# Editing a nanobody against a tetratricopeptide repeat protein

The target is a tetratricopeptide repeat protein from Planctomycetota: MPTRREKLEEMLKSSPDDPFLHYGIAMEDRTEGDLAAAADGLRKVIGLDGDYVAAYFHLGQVLAERGDAGAARQILQEGIGVAGRTGDAHAEGEMREFLETLGE

The starting nanobody, numbered sequentially rather than by an antibody scheme: QVQLQESGGGLVQAGGSLRLSCAASGSSSSINLLGWYRQAPGKQRELVAVIGRSSTNYADSVKGRFTISRDNAKNTVYLQMDSLRPEDTAVYYCNAEFRSGIRGDYWGQGTQVTVSS

Predicted structure:
């Protein structure tokens, strides 16, 4: 979706610290197979909003896809904590299940 | 479970107006980024308009005719479509991002807009 990326990037010029714009661009990167850029973008999202639960989950998936299971486990453990603190029991459960698939 | 429901589609004469709505339910968090897309028969789905927390953007083909807006109290995003043309005929879909949950975004089922000449 090149047009979506272009429109989000234009919006980012006036709202450079909006975590949702960074998230959208990172997910474009993931869809295009640029896992390194996706990971960088998802880390940026978390730096801007430490309660962005979906960003932890997707970052964990991206890191696992890159073969970095250690980093994936670490970020999923952080995400589980965030989901617990923010009352998101469903996301907490989903992240625990994915963590188990990584040989936890 | 998050659900997005589009409404407001229908049949309208060229030059007329419609207002589409996309309402979110089943989420503990609000819509923070939403895009309206459309797909005409035999064509690829295309972005029409997108709204974030403080900014908007539009496809060139609808700029000046369509306006995207939000009502955070109702967790709803609107697309006001004015000066409609037959080439605006399509199924319109919304796609929204949420900070909670494990899915980053959800799609609505779509609403048909038909503009007669």
């Amino acid at each position: 979706m090149p047009t979506r990326r272009e429109k989000l990037e234009e919006m980012l010029k006036s709202s450079p610290d909006d975590p949702f714009l960074h998230y959208g661009i990172a997910m474009e990167d993931r869809t295009e197979g640029d896992l390194a850029a996706a990971a960088d973008g998802l880390r940026k999202v978390i730096g801007l909003d430490g309660d962005y639960v979906a960003a932890y989950f997707h970052l964990g998936q991206v890191l696992a896809e890159r073969g970095d299971a250690g980093a994936a486990r670490q970020i999923l453990q952080e995400g589980i904590g965030v989901a617990g603190r923010t009352g998101d029991a469903h996301a907490e459960g989903e992240m625990r299940e994915f963590l188990e698939t990584l040989g936890e | 479970q998050v659900q997005l429901q589009e409404s407001g589609g229908g049949l309208v004469q060229a030059g007329g107006s419609l207002r589409l709505s996309c309402a979110a339910s089943g989420s503990s968090s609000s819509i923070n980024l939403l895009g309206w897309y459309r797909q005409a028969p035999g064509k690829q789905r295309e972005l029409v308009a997108v709204i974030g927390r403080s900014s908007t953007n539009y496809a060139d083909s609808v700029k000046g005719r369509f306006t995207i807006s939000r009502d955070n109290a109702k967790n709803t995003v609107y697309l006001q479509m004015d000066s409609l043309r037959p080439e605006d005929t399509a199924v319109y879909y919304c796609n929204a991002e949420f900070r909670s949950g494990i899915r980053g975004d959800y799609w609505g089922q779509g609403t048909q807009v038909t503009v007669s000449s």

Every structure and outcome here is a computed prediction, with no experimental confirmation.

Round 1. The S100K variant is predicted to bind far worse than the starting design, our first reference. Ser100, in the binder's CDR3, only grazes the target's Val53 and Asp88. A lysine near that aspartate sounds attractive, but the variant cannot be placed reliably on the target, so there are no new contacts to explain the loss. Serine stays.

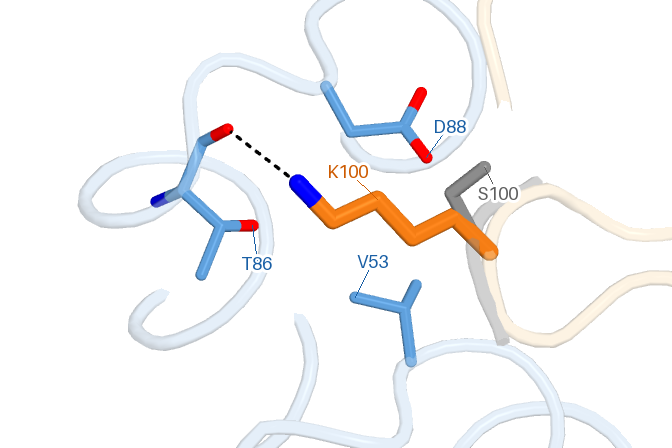
S100K beside the target's Val53, Thr86 and Asp88, with the old side chain in gray, the new one in orange and target residues in blue. In every panel, a dashed line is a polar contact in that particular model; the description keeps to bonds found in a majority of the models.

Round 2. The V50L mutant should bind more avidly than the reference. In CDR2, Val50 rests against the target's Met11 alone, whereas leucine also reaches Lys7 and Leu8. The extra carbon probably fills out a greasy patch on this helix. The binder's Arg53 also gains a salt bridge to the target's Asp18. This variant becomes the reference.

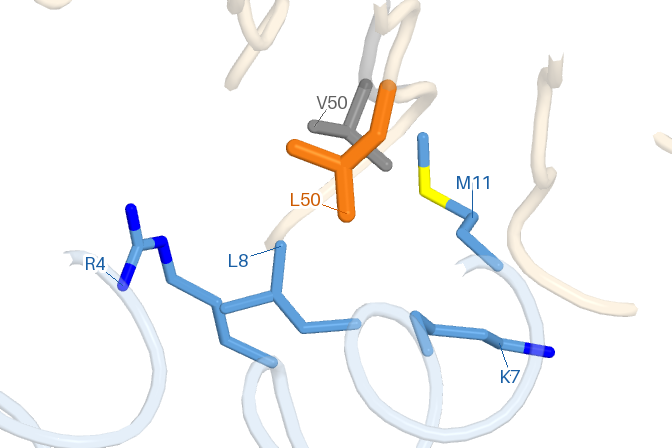
V50L with the target's Arg4, Lys7, Leu8 and Met11.

Round 3. The S55Y variant should bind much less tightly than the reference. Ser55 of CDR2 sits against the target's Met11, and with tyrosine there, no dependable binding arrangement emerges. The ring may be too large for the space, and the edit is dropped.

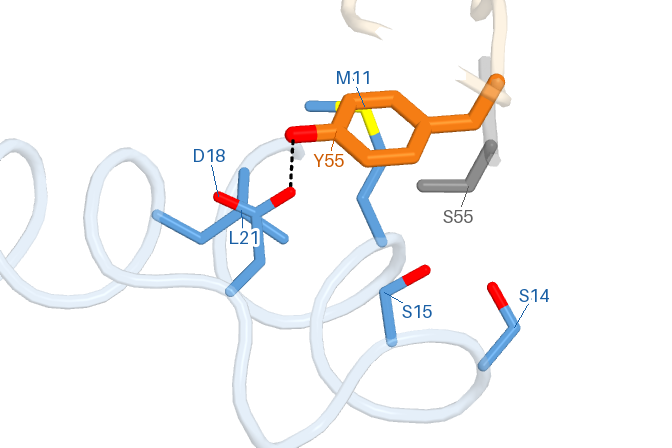
S55Y with the target's Met11, Ser14, Ser15, Asp18 and Leu21.

Round 4. G52F is a large predicted loss for binding. Gly52, also in CDR2, just brushes the target's Met11, and the phenylalanine variant finds no convincing position on the target. A ring could crowd the interface or distort a loop that relies on glycine's flexibility. Glycine stays.

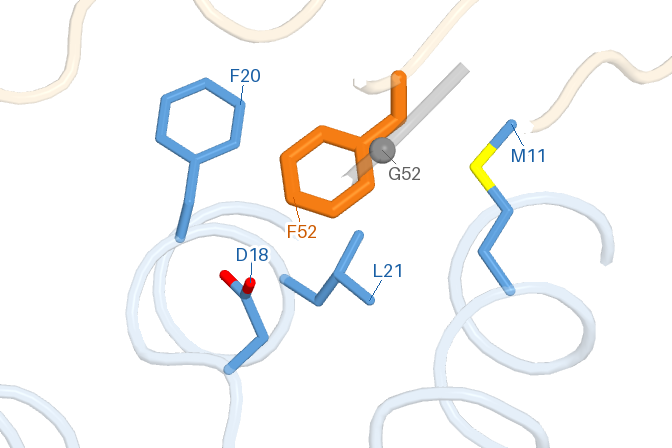
G52F with the target's Met11, Asp18, Phe20 and Leu21.

Round 5. If G101R is introduced, the predicted verdict is impairment. Gly101 of CDR3 uses its backbone to hydrogen-bond with the target's Ala54 backbone and with Asp88. Arginine trades these bonds for a salt bridge to Asp88, while the binder's Leu33 and Ser54 lose their contacts with the target's Phe20 and Ser15. The new charge pair apparently cannot replace a closely seated backbone, and the reference stands.

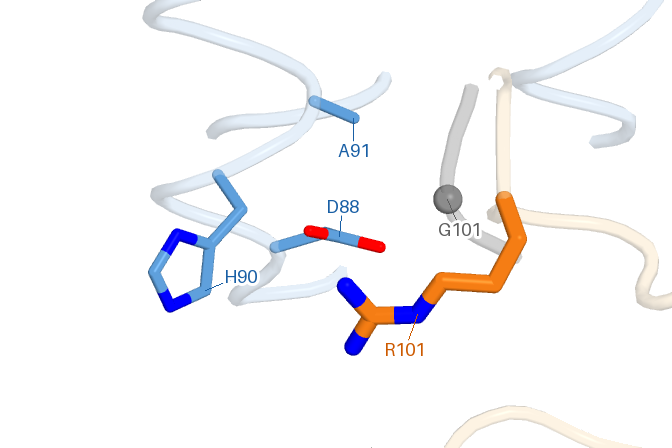
G101R with the target's Asp88, His90 and Ala91.

Round 6. The R99D variant looks like a far worse binder in the prediction. Arg99 of CDR3 lies against the target's Phe20 and Tyr52, forms a salt bridge with Asp49 and bonds backbone to backbone with Val53. Aspartate leaves the complex too uncertain to read, plausibly because it is short and puts negative charge near Asp49. The edit is discarded.

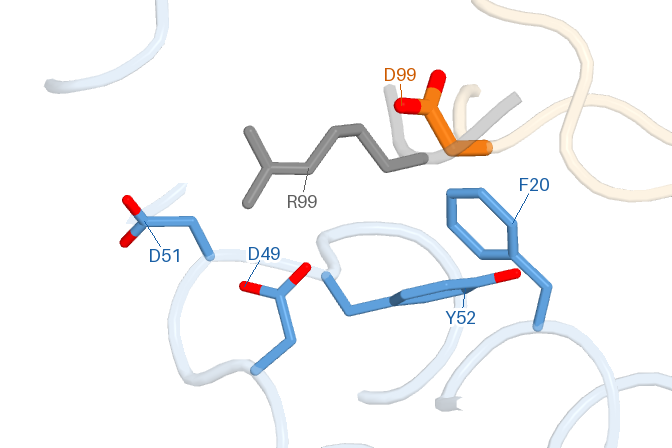
R99D with the target's Phe20, Asp49, Asp51 and Tyr52.

Round 7. The variant with R53K and G104D is predicted to bind worse. In CDR2, Arg53's salt bridge to the target's Asp18 gives way to a hydrogen bond from the backbone of Lys53. In CDR3, Gly104 hardly meets the target, while aspartate presses against its Met27 and His58. Either the lost charge pair or the added side chain could be responsible, and neither edit is kept.

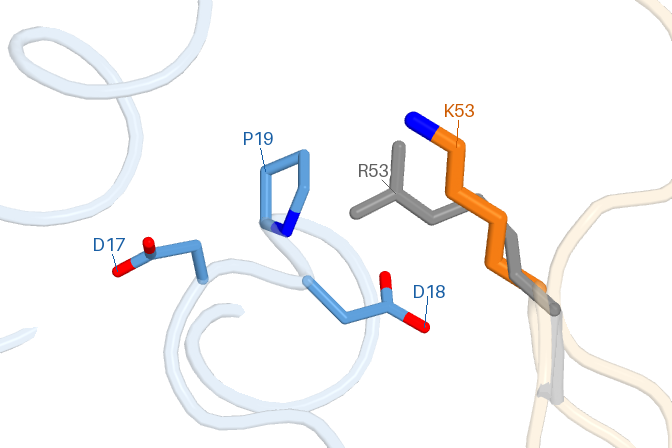
R53K with the target's Asp17, Asp18 and Pro19.

Round 8. The S100R mutant should bind more avidly than the reference. Where serine only skims the target, arginine hydrogen-bonds to the backbone of the target's Thr86. The binder's Tyr37 also settles against the target's Arg4, though Ser55 leaves Met11. Lysine fared badly here in round 1, before V50L, so positive charge alone is an unlikely explanation. Arginine's reach and its branched, hydrogen-donating tip may be what counts. This is the new reference.

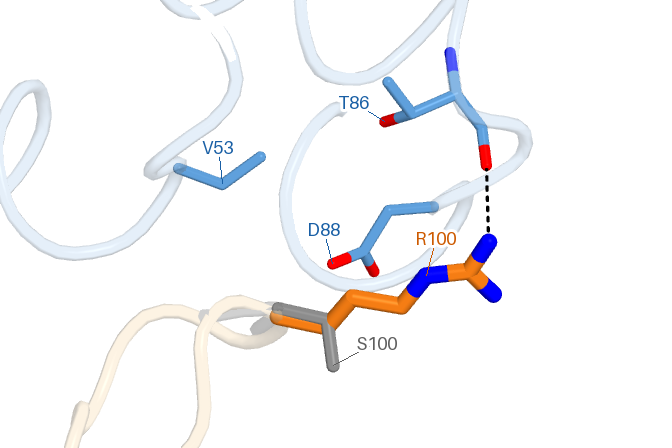
S100R with the target's Val53, Thr86 and Asp88.

Round 9. The variant with I51K and I102F should bind much less tightly. Ile51 of CDR2 has little contact with the target, but Ile102 of CDR3 nestles among the target's Phe57, Ala91 and Glu94, its backbone bonded to His58. The double mutant has no trustworthy placement. Lysine might unsettle the nanobody's own core, or phenylalanine might overfill the site, and the two cannot be separated. Both are dropped.

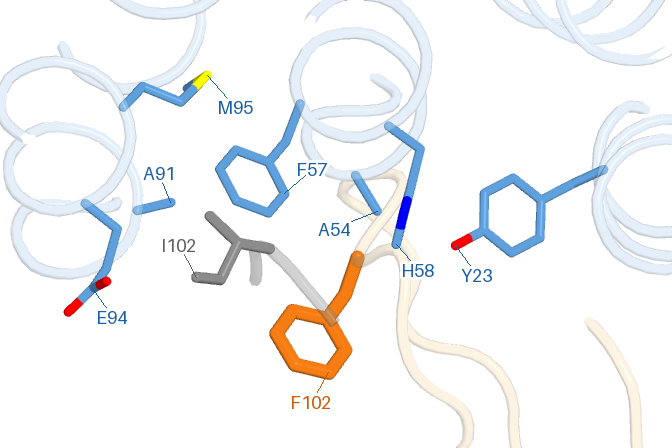
I102F, laid onto the earlier design's pose, with the target's Phe57, His58, Ala91 and Glu94 among the surrounding residues.

Round 10. R103F is a large predicted loss for binding. The backbone of Arg103 in CDR3 hydrogen-bonds to the target's Tyr23 and His58, which phenylalanine only brushes. The binder's Leu33 also loses the target's Phe20 and Leu21. A side chain can evidently matter even where the backbone makes the bonds, perhaps by shaping the loop. Arginine stays.

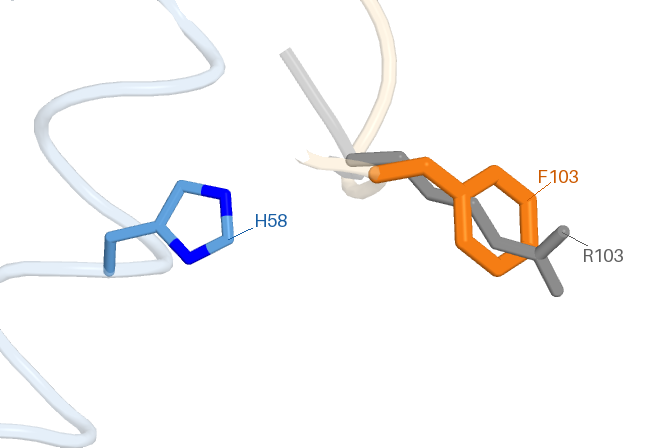
R103F beside the target's His58.

Round 11. If N57D is introduced, the predicted verdict is severe impairment. Asn57 of CDR2 lies against the target's Lys7 and Met11 and hydrogen-bonds to Glu10 and the Lys7 backbone. With aspartate, no reliable complex appears. The shape is nearly the same, so the likely trouble is replacing a hydrogen donor with a negative charge beside Glu10. The reference is unchanged.

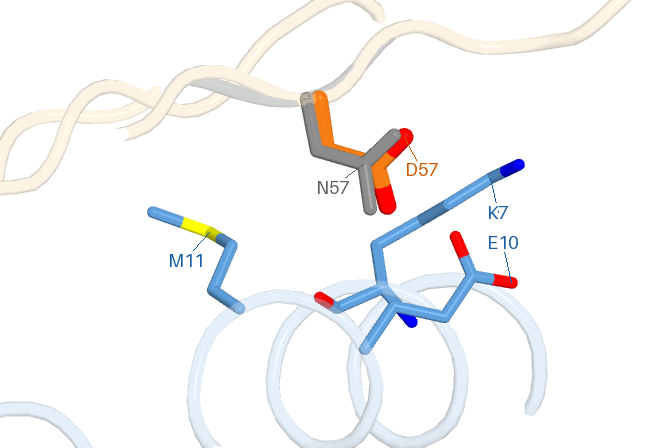
N57D, laid onto the earlier design's pose, with the target's Lys7, Glu10 and Met11.

Round 12. The G101N variant looks like a far worse binder in the prediction. Glycine's backbone bonds to the target's Ala54 and Asp88 vanish, leaving asparagine in faint contact with Ala54, and the binder's Leu33 again loses its hold on the target's Phe20. Together with round 5, this suggests that a side chain here keeps CDR3 from seating. Glycine is retained.

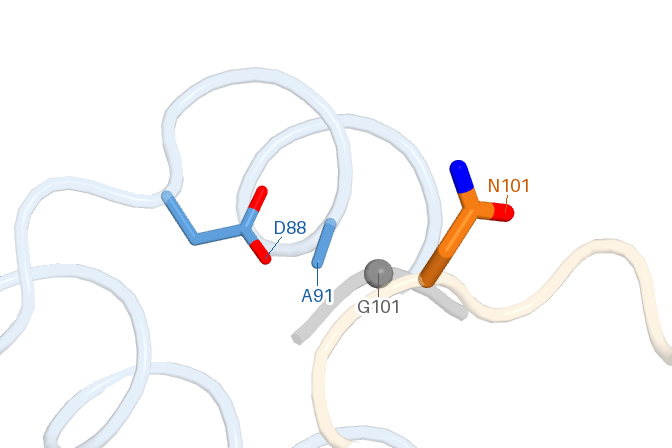
G101N with the target's Asp88 and Ala91.

Round 13. The R99F variant is predicted to bind far worse. The binder shifts, and the ring lands among the target's Arg4, Leu8, Phe20, Tyr23, Gly24 and Met27. Gone are arginine's salt bridge to Asp49 and its backbone bond to Val53. Broad hydrophobic contact seems a poor substitute for those polar anchors, and the edit is rejected.

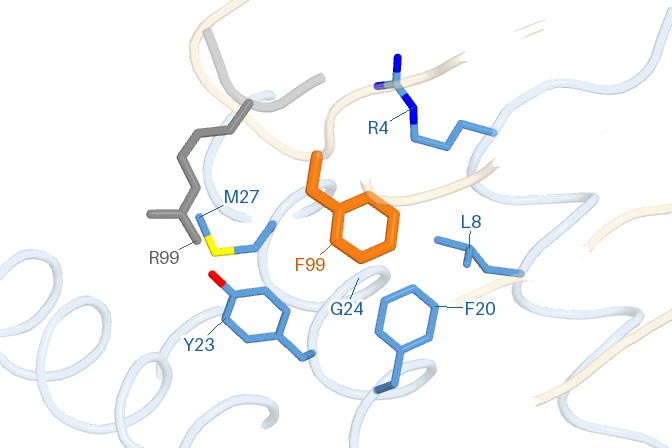
R99F, with the old binder laid onto the new pose, among the target's Arg4, Leu8, Phe20, Tyr23, Gly24 and Met27.

Round 14. The S54G mutant should bind less avidly than the reference. Ser54 of CDR2 hydrogen-bonds to the target's Ser15, while glycine scarcely reaches it. Losing the hydroxyl probably accounts for the drop, and a floppier loop may add to it. Serine stays.

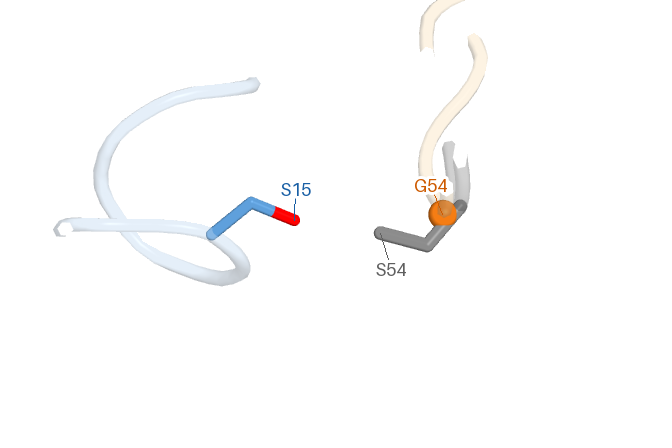
S54G beside the target's Ser15.

Round 15. The variant with R53S and R99K should bind more tightly than the reference. The binder's Arg53, which in this reference leans on the target's Phe20, becomes a serine that hydrogen-bonds to Asp18. Lys99 keeps arginine's contacts, including the salt bridge to the target's Asp49, and adds a backbone bond to Ala54. The binder's Glu97 also gains contact with the target's Phe20 and the Gly24 backbone. Slimmer side chains may let the loops sit closer, though neither edit can claim the credit alone. Both enter the new reference.

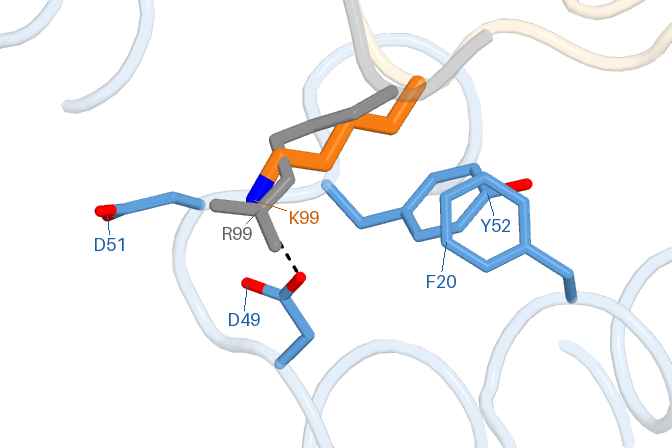
R99K with the target's Phe20, Asp49, Asp51 and Tyr52.

Round 16. G104M is a predicted loss for binding. Methionine reaches the target's Met27 and His58, where glycine makes almost no contact, but the binder's Leu33 and Tyr37 lose packing against the target's Phe20, Leu21 and Arg4. Aspartate made the same new contacts in round 7's losing pair, which suggests that filling this gap disturbs the fit elsewhere. Glycine stays.

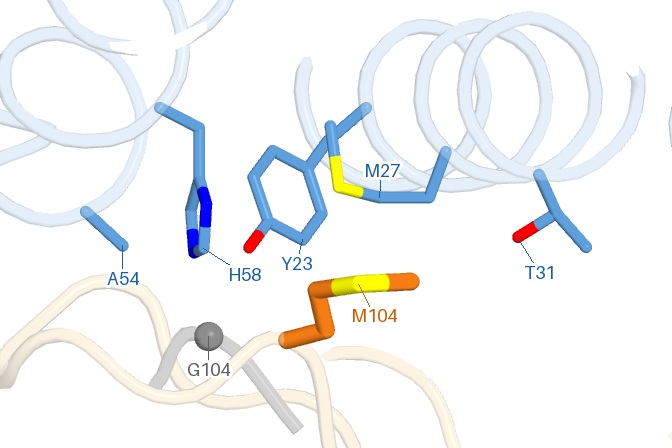
G104M with the target's Tyr23, Met27, Thr31, Ala54 and His58.

Round 17. If L50V and I102V are introduced, the predicted verdict is severe impairment. Val50 gives up the target's Lys7 and Leu8, keeping only Met11. Val102 retains all of isoleucine's partners, though with one carbon fewer it may fit more loosely. Round 2 makes position 50 a suspect, but the blame cannot be divided. Neither edit is kept.

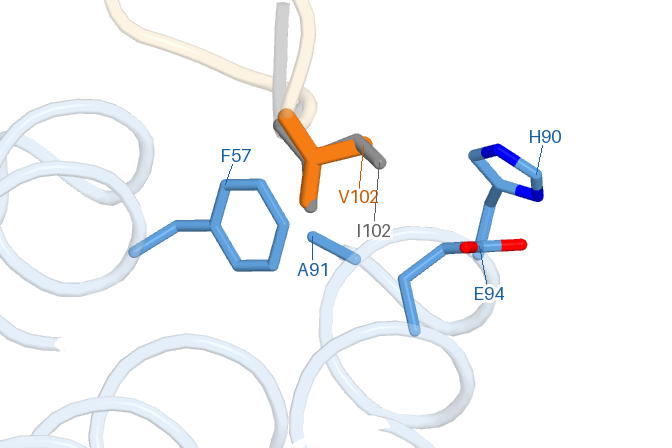
I102V with the target's Phe57, His90, Ala91 and Glu94.

Round 18. The variant with I51L and G101R looks like a far worse binder in the prediction. Leu51, like isoleucine, just grazes the target's Met11. Arg101 loses glycine's backbone bonds to the target's Ala54 and Asp88, this time without gaining a salt bridge. That fits the earlier results at position 101, although I51L may contribute. Both are dropped.

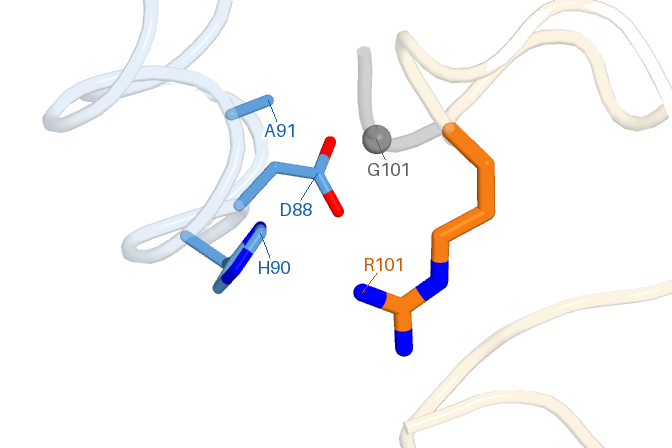
G101R with the target's Asp88, His90 and Ala91.

The best design overall comes from round 15 and carries V50L, R53S, R99K and S100R. It has a confidently modelled interface and is predicted to bind far better than the start.

Its sequence is: QVQLQESGGGLVQAGGSLRLSCAASGSSSSINLLGWYRQAPGKQRELVALIGSSSTNYADSVKGRFTISRDNAKNTVYLQMDSLRPEDTAVYYCNAEFKRGIRGDYWGQGTQVTVSS

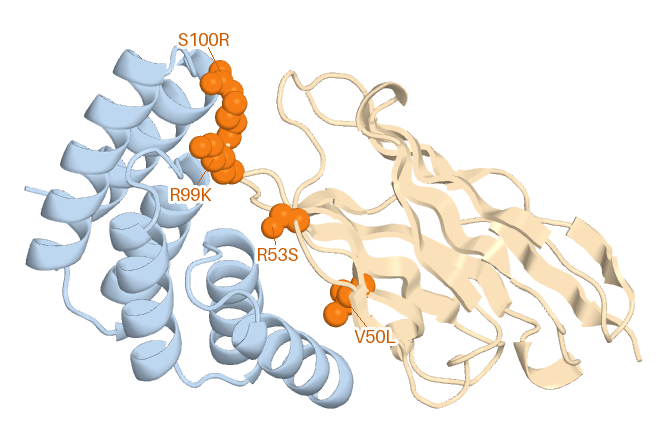
The whole final complex, with the target in pale blue, the binder in pale orange and the side chains that differ from the start as orange spheres.

So what does this target want? Along its first helix and the following loop, the predictions favor leucine at binder position 50 to cover the target's Lys7, Leu8 and Met11, and a neutral hydrogen donor, Asn57, facing its Glu10. They also favor small residues across binder positions 52 to 55, with Ser53 and Ser54 bonding to the target's Asp18 and Ser15. The binder's Leu33, Tyr37, Asp60 and Glu97 support the interface around the target's Arg4, Lys7 and Phe20, though none was edited.

In CDR3, the predictions favor a long, positive side chain at position 99 for the target's Asp49, with lysine doing best when paired with Ser53. They prefer arginine at 100 to reach the target's Thr86 backbone, glycine at 101 and 104, and arginine at 103. Isoleucine at 102, against the target's Phe57, is the safest choice, although it was only changed in pairs.

The predictions argue against aromatic rings at binder positions 52, 55, 99 and 103, negative charge at 57 or 99, and lysine at 100. They also warn against new contacts that come at the cost of CDR3's backbone hydrogen bonds or Leu33's fit against the target's Phe20.